The starting design is an antibody Fv modelled against a largely helical surface of the hydrogenase maturation factor HypA from Eubacteriales.

Target sequence: MHELPVVLDIIRVMDEEAEKNKIKKINKISLVIGELSSIIDESVQMYFEVAAKGHPCEGADLVFEHRPAMLRCQSCGKKFPHTRDFQCPDCGGDSILIKGTGREFYILSFDGQ

Starting design: VH: EVQLVESGAEVKKPGSSVKVSCKASGYTDDVYIDHWVRQAPGQGLEWMGGIFPVLDDTYYAQKFQGRVTITADESTSTAYMELSSLRSEDTAVYYCARMRFPPAFVIGVWGQGTTVTVSS VL: QSALTQPASVSGSLGQSVTISCTGTSSDIERLFYVSWYQQHPGKAPNLMIYEDKRASGVSNRFSGSKSGNTASLTISGLQAEDEADYYCSSLTLSDFYVFGGGTKLTVL

Folding the sequences together gives this model.
Amino acid sequence: MHELPVVLDIIRVMDEEAEKNKIKKINKISLVIGELSSIIDESVQMYFEVAAKGHPCEGADLVFEHRPAMLRCQSCGKKFPHTRDFQCPDCGGDSILIKGTGREFYILSFDGQ
Amino acid sequence: EVQLVESGAEVKKPGSSVKVSCKASGYTDDVYIDHWVRQAPGQGLEWMGGIFPVLDDTYYAQKFQGRVTITADESTSTAYMELSSLRSEDTAVYYCARMRFPPAFVIGVWGQGTTVTVSS
Amino acid sequence: QSALTQPASVSGSLGQSVTISCTGTSSDIERLFYVSWYQQHPGKAPNLMIYEDKRASGVSNRFSGSKSGNTASLTISGLQAEDEADYYCSSLTLSDFYVFGGGTKLTVL
């Protein structure tokens, strides 16, 4: 997973939103990052600082919300955050990853003026 | 307006290396990434990797990891791609290409291509 | 590595329209962005024609691009002999950074 394409997509979306909403400056962008995405906050910050130059979102504060991968117990059906041993906290049964959890990356919200 | 001019054609033996240069001319203060794309005879375009010179950061397609080295010299506006351990299947035209931003994140400028022939 | 799938060839008569498709794999469906189209004549470097739904500078309005779901399309109307070329789509992806489709040979009949 490469952080640079992610940052370029953030800037593209912010350009579209700024034009659509007639916003001149975006001050803050809130991002959701799943724990299995391999995306590193510091790399996103570094690429964003350089690549956003000349865009409405230049200099915006990036806020990161991390989300866990989720497991489901195959015995009792309980859903719970990923653990190393994959054991259900209620019954001790085997658990499997819920597809689609932990690999999120998207813009949650933004503000601007 | 930017133009990319590549180094001349090369004939190489298997097991050797080749280094292709790509010199940019024309004024720009835009942020950019230089990409390397090859095309074997009768085949399609194949992305090899790229460099983001401002950050001195490089990216490689998995297929070429360990054999390709991409560098840049900003003082001469020149990017370089070096491919090692050459084989006959590396015979291709090698393009440099520039992705600029702003305004879009697309490859808008291509070099003329450098033919590299690998034969025993 | 994820590939973009294009038909190997398409053909059309002078003055007609053709559409060339570019489809991402299921792993890249929701991640196709900055889909671009390049024209390549024999012995020449590729030339940017379309990025997203916009034409590159100097490109005839006979060329248009669109996207629906995981498939991008290049449409060429009013076919002319000089349109006979290879056409490549490309996309930014999160897994491989940049990828090209396999290419489509357009034959003008």

Numbering is sequential along each chain. Heavy-chain CDR-H1 and CDR-H2 cover target Met46, Tyr47 and Val50, while CDR-H3 sets phenylalanines against target Leu8, Ile11, Ala51 and His55. The light-chain loops follow the target helix from Leu4 to Arg12. All structures and binding effects are computed rather than measured, and may be mistaken. Each mutant is built on and compared with the incumbent, the best design so far.

Checked in silico, light-chain phenylalanine 33 to isoleucine with light-chain leucine 94 to phenylalanine looks like an upgrade. In CDR-L1, Ile33 meets target Asp9 as the ring did. In CDR-L3, Phe94 retains target Pro5 and Val6 and adds a backbone hydrogen bond to target His2. This comparison cannot divide the credit, and both substitutions enter the incumbent.

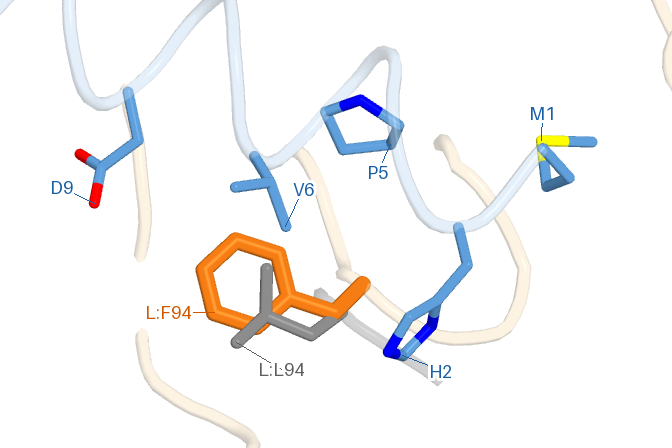
Light-chain leucine 94 to phenylalanine, with the old side chain gray, the new one orange, and target Met1, His2, Pro5, Val6 and Asp9 blue. These views use one predicted model apiece and draw its polar contacts as dashes; the discussion ignores those that don't recur across predictions.

Heavy-chain phenylalanine 52 to leucine probably improves binding, as modelled. The CDR-H2 phenylalanine rests against target Leu4, Tyr47 and Val50, whereas leucine only grazes Leu4 and Tyr47. Reduced contact does not itself explain a gain, although a smaller side chain may let heavy-chain Asp57 settle against target Tyr47. Leu52 is carried forward.

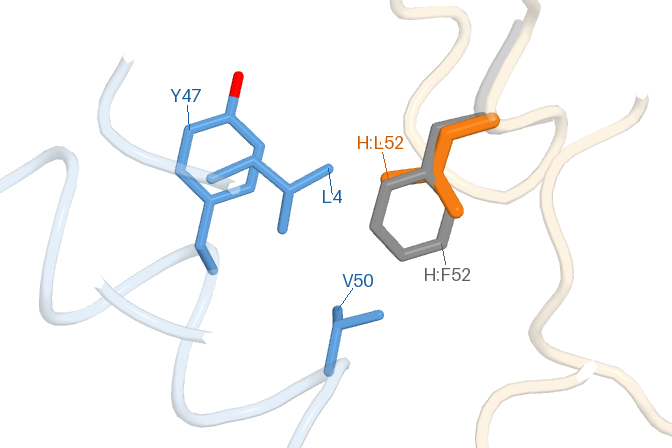
Heavy-chain phenylalanine 52 to leucine, with target Leu4, Tyr47 and Val50.

With heavy-chain tyrosine 59 changed to tryptophan, the Fv is predicted to bind as before. The larger CDR-H2 ring keeps target Leu4 and extends to His2 and Tyr47, and heavy-chain Leu52 also closes against target Tyr47. The added surface brings no evident benefit, so the incumbent keeps Tyr59.

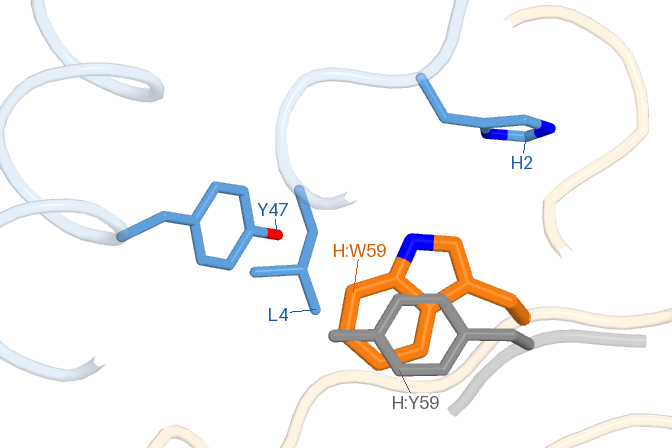
Heavy-chain tyrosine 59 to tryptophan, with target His2, Leu4 and Tyr47.

Predicted binding after heavy-chain proline 102 to valine is tentatively improved. In CDR-H3, proline lightly brushes target Lys53 and His55, and valine adds only a similarly faint contact with target Gly54. These contacts hardly account for the result; removing proline's backbone constraint may let the loop sit more comfortably. Val102 joins the incumbent.

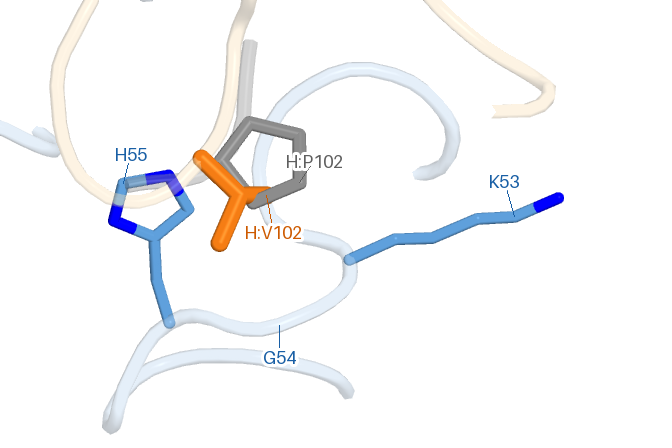
Heavy-chain proline 102 to valine, with target Lys53, Gly54 and His55.

In silico, light-chain tyrosine 34 to isoleucine looks like a wash. Either CDR-L1 side chain lies against target Arg12, suggesting that a ring is dispensable here. The mutant also gains a salt bridge from light-chain Glu52 to target Arg12 and a contact from light-chain Leu92 to target Pro5, without net advantage. Tyr34 stays.

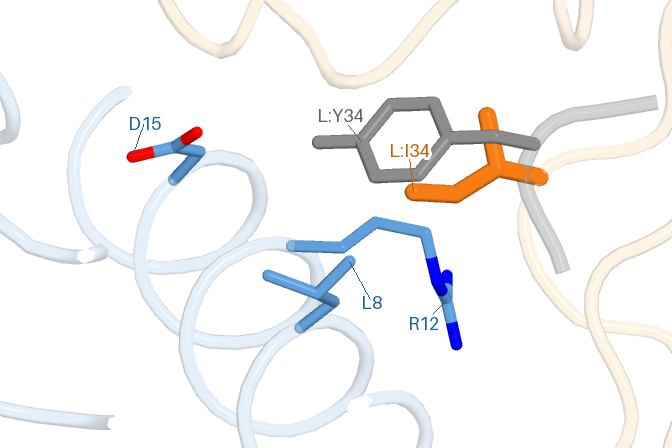
Light-chain tyrosine 34 to isoleucine, with target Leu8, Arg12 and Asp15.

Heavy-chain proline 103 to tyrosine, combined with light-chain isoleucine 33 to phenylalanine, is expected to impair binding. Both residues at CDR-H3 position 103 only skim target Asp15 and His55. Light-chain Phe33 keeps target Asp9 but exchanges Pro5 for Arg12. The cost could come from losing that nonpolar contact or from changing the shape of CDR-H3, and neither substitution is kept.

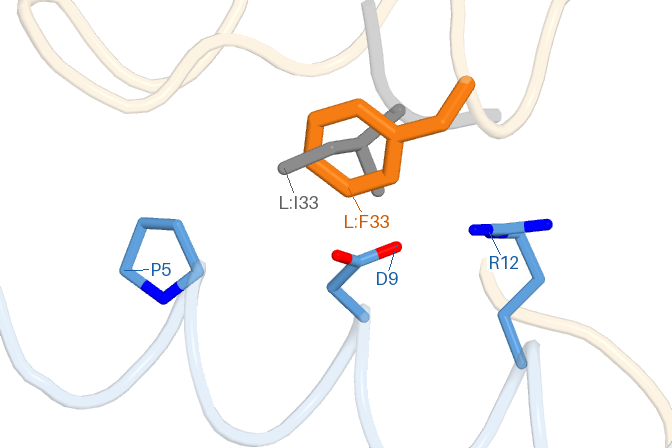
Light-chain isoleucine 33 to phenylalanine, with target Pro5, Asp9 and Arg12.

Once light-chain phenylalanine 94 is returned to leucine, the modelled Fv binds about as tightly as the incumbent. Phenylalanine covers target Pro5 and Val6; leucine meets target Met1 and Val6 and forms a backbone-to-backbone hydrogen bond with His2. Either hydrophobic residue appears adequate, which points indirectly to light-chain Ile33 as the source of the first mutant's gain. Phe94 remains.

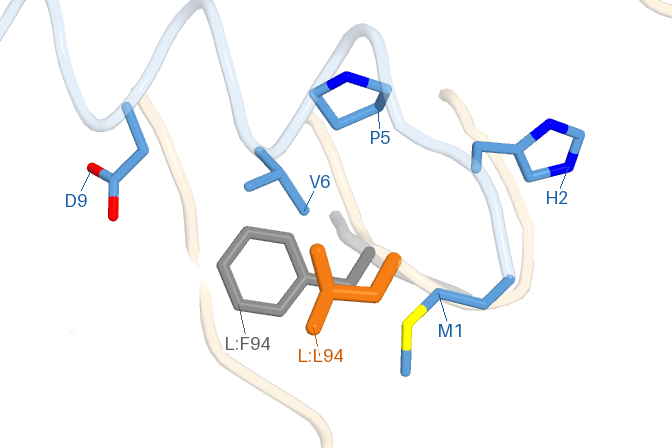
Light-chain phenylalanine 94 to leucine, with target Met1, His2, Pro5, Val6 and Asp9.

After light-chain tyrosine 34 to phenylalanine and light-chain phenylalanine 97 to tyrosine, computed binding is tentatively unchanged. Phe34 keeps target Arg12 and adds Leu8. In CDR-L3, Tyr97 keeps target Pro5 but trades Leu4 for contact and a hydrogen bond with His2, to which light-chain Ser95 also makes a backbone hydrogen bond. The new polar contacts may merely replace bonds to water. The incumbent stands.

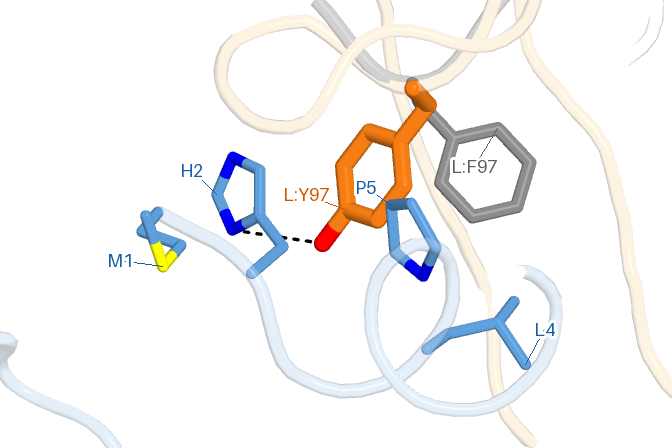
Light-chain phenylalanine 97 to tyrosine, with target Met1, His2, Leu4 and Pro5.

Heavy-chain leucine 55 to isoleucine probably makes no difference to predicted binding. The CDR-H2 leucine spans target Met46, Tyr47 and Val50, while its isomer retains Met46 and Tyr47. Nonpolar cover of that pair may be sufficient at this position. Leu55 is retained.

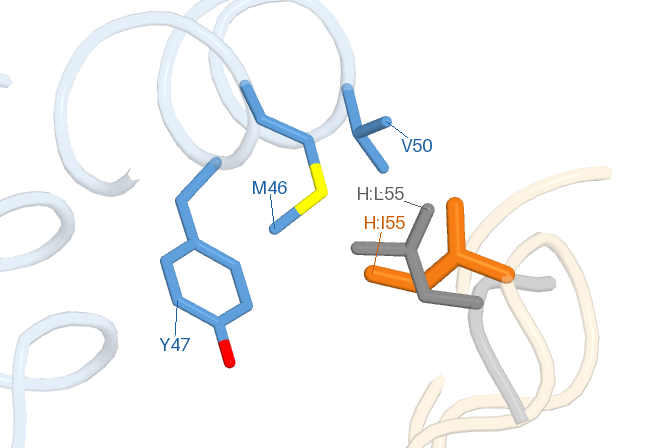
Heavy-chain leucine 55 to isoleucine, with target Met46, Tyr47 and Val50.

Assessed computationally, light-chain tyrosine 34 to methionine appears neutral. Tyrosine leans on target Arg12, and the flexible methionine reaches target Leu8 and Asp9 as well. As with isoleucine and phenylalanine, nonpolar surface alongside the arginine seems to suffice. The substitution is not taken up.

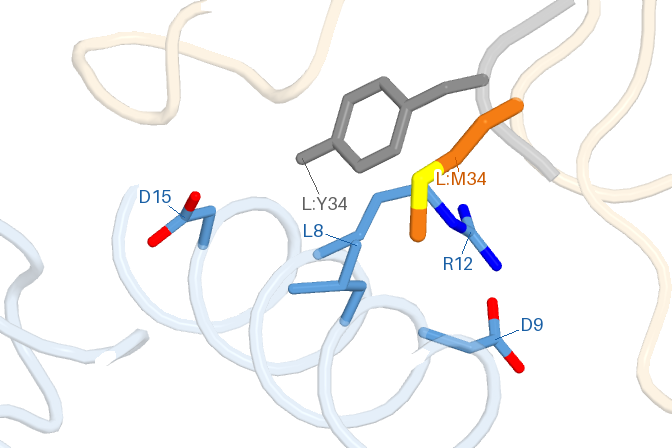
Light-chain tyrosine 34 to methionine, with target Leu8, Asp9, Arg12 and Asp15.

With heavy-chain phenylalanine 105 changed to isoleucine, the Fv is expected to hold the target as before. The smaller CDR-H3 residue keeps target Leu8 and His55 but loses Ile11. Meanwhile, heavy-chain Val102 settles against target Gly54, and light-chain Tyr34 touches target Leu8 and hydrogen-bonds to its backbone. These adjustments may offset the loss. The incumbent keeps its phenylalanine.

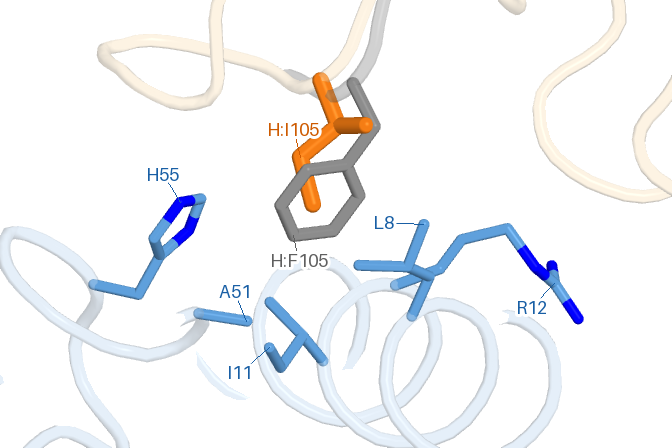
Heavy-chain phenylalanine 105 to isoleucine, with target Leu8, Ile11, Arg12, Ala51 and His55.

Modelled binding after heavy-chain valine 102 to proline and light-chain isoleucine 33 to phenylalanine is tentatively reduced. Pro102 stays in faint contact with target Lys53 and His55 but loses Gly54. Phe33 adds target Leu8 and Arg12 to Pro5 and Asp9, so broader contact is no guarantee of a better design. Both substitutions undo parts of earlier improved mutants, and their shares cannot be separated. Both are set aside.

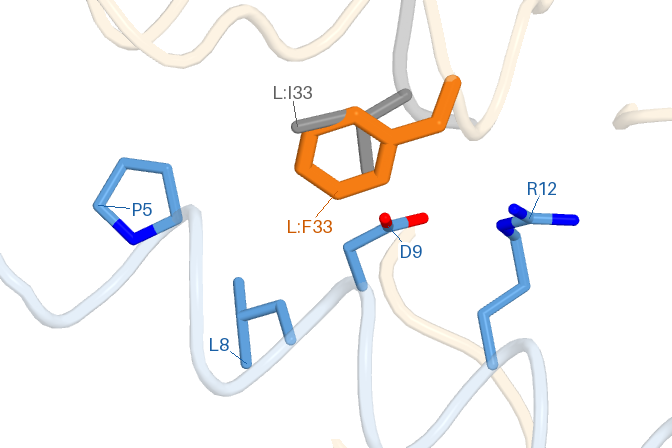
Light-chain isoleucine 33 to phenylalanine, with target Pro5, Leu8, Asp9 and Arg12.

Checked in silico, light-chain isoleucine 29 to aspartate looks like an even trade. The CDR-L1 isoleucine rests on target Arg103, whereas aspartate finds no stable target contact despite its complementary charge. The original contact therefore seems to contribute little. Ile29 stays.

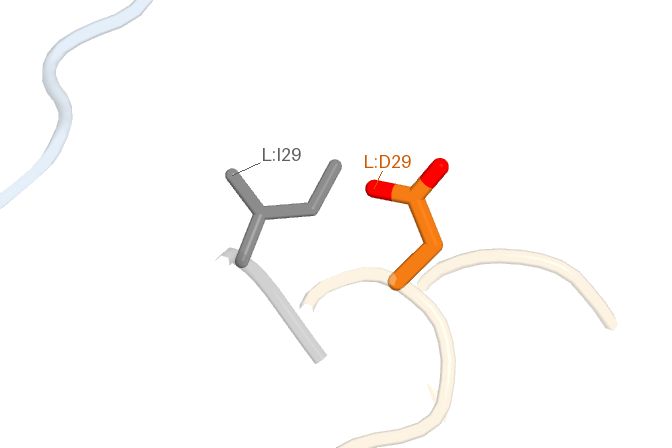
Light-chain isoleucine 29 to aspartate, with the old binder superimposed on the new pose and no target residue near enough to draw.

Heavy-chain phenylalanine 105 to tyrosine probably leaves computed binding where it is. The ring still meets target Leu8, Ile11 and His55, and tyrosine adds hydrogen bonds to target His55 and the backbone of target Ala51. However, heavy-chain Phe101 loses target Leu8. That loss, or the cost of burying a hydroxyl, may cancel the new bonds. The incumbent is unchanged.

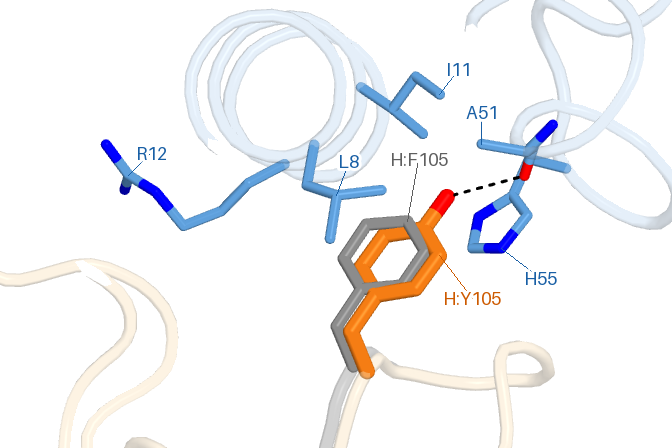
Heavy-chain phenylalanine 105 to tyrosine, with target Leu8, Ile11, Arg12, Ala51 and His55.

Once heavy-chain valine 31 is changed to tryptophan, the Fv is predicted to bind more loosely. The CDR-H1 valine touches target Val50, and tryptophan also reaches Lys53. Elsewhere, heavy-chain Phe105 gains target Ala51 and light-chain Phe97 gains target Leu8, while heavy-chain Phe101 loses Leu8. This redistribution suggests that the bulky indole disturbs the wider fit. Val31 is kept.

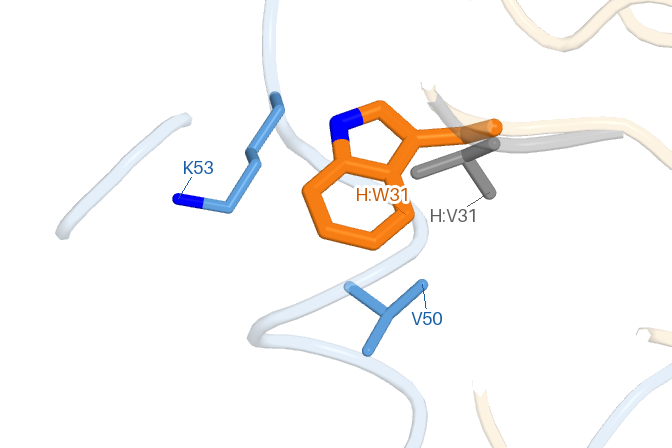
Heavy-chain valine 31 to tryptophan, with target Val50 and Lys53.

After light-chain isoleucine 29 to aspartate with light-chain leucine 92 to isoleucine, predicted binding is tentatively the same. Asp29 only brushes target Arg103, where isoleucine makes closer contact. In CDR-L3, position 92 shifts from target Leu8 to Pro5, plausibly exchanging one nonpolar contact for a comparable one, and heavy-chain Tyr59 gains target His2. Neither substitution is carried forward.

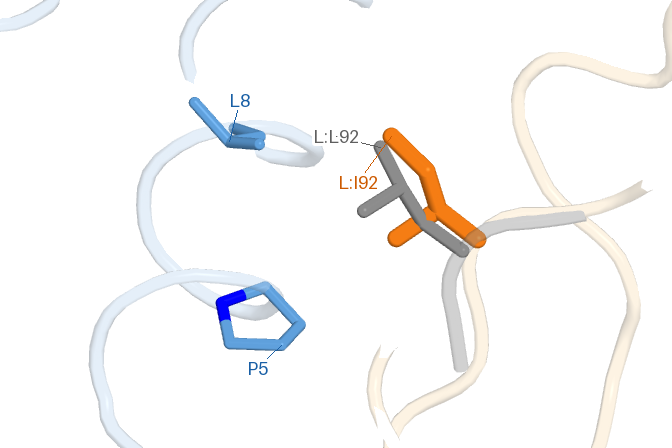
Light-chain leucine 92 to isoleucine, with target Pro5 and Leu8.

The best design overall carries heavy-chain Leu52 and Val102 with light-chain Ile33 and Phe94. It is predicted to be a far better binder than the starting design, and its interface is modelled with confidence.

Final design: VH: EVQLVESGAEVKKPGSSVKVSCKASGYTDDVYIDHWVRQAPGQGLEWMGGILPVLDDTYYAQKFQGRVTITADESTSTAYMELSSLRSEDTAVYYCARMRFVPAFVIGVWGQGTTVTVSS VL: QSALTQPASVSGSLGQSVTISCTGTSSDIERLIYVSWYQQHPGKAPNLMIYEDKRASGVSNRFSGSKSGNTASLTISGLQAEDEADYYCSSLTFSDFYVFGGGTKLTVL

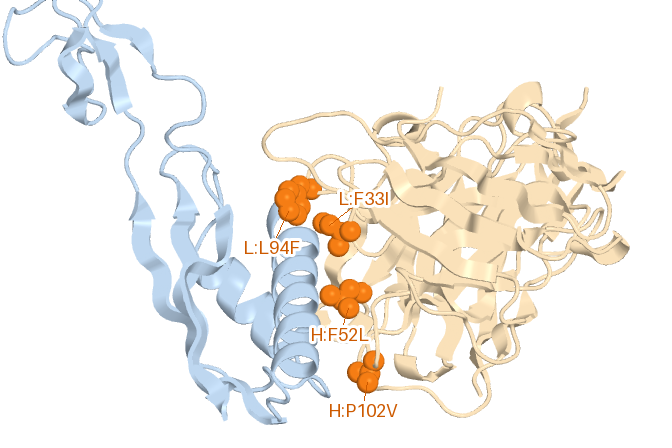
The whole final complex, with the target pale blue, the binder pale orange and the side chains that differ from the start as orange spheres.

The predictions favor a largely nonpolar interface. Heavy-chain Val31, Leu52 and Leu55 cover the target patch of Met46, Tyr47 and Val50, and heavy-chain Phe101 and Phe105 cover the surface from target Leu8 to His55. Light-chain Ile33, Tyr34, Leu92, Phe94 and Phe97 line the target's N-terminal helix. Polar support, untested by substitution, includes a hydrogen bond from heavy-chain Asp57 to target Tyr47 and a salt bridge from light-chain Arg31 to target Asp9.

The clearest predicted preferences are for modest aliphatic side chains: leucine over phenylalanine at heavy-chain 52, valine over proline at heavy-chain 102 and, less directly, isoleucine over phenylalanine at light-chain 33. Heavy-chain 55, 59 and 105 and light-chain 34 and 94 accept the hydrophobic or aromatic alternatives tried, and extra contacts or hydrogen bonds there bring no evident advantage. The predictions argue against tryptophan at heavy-chain 31, and against pairing light-chain Phe33 with either heavy-chain Pro102 or Tyr103.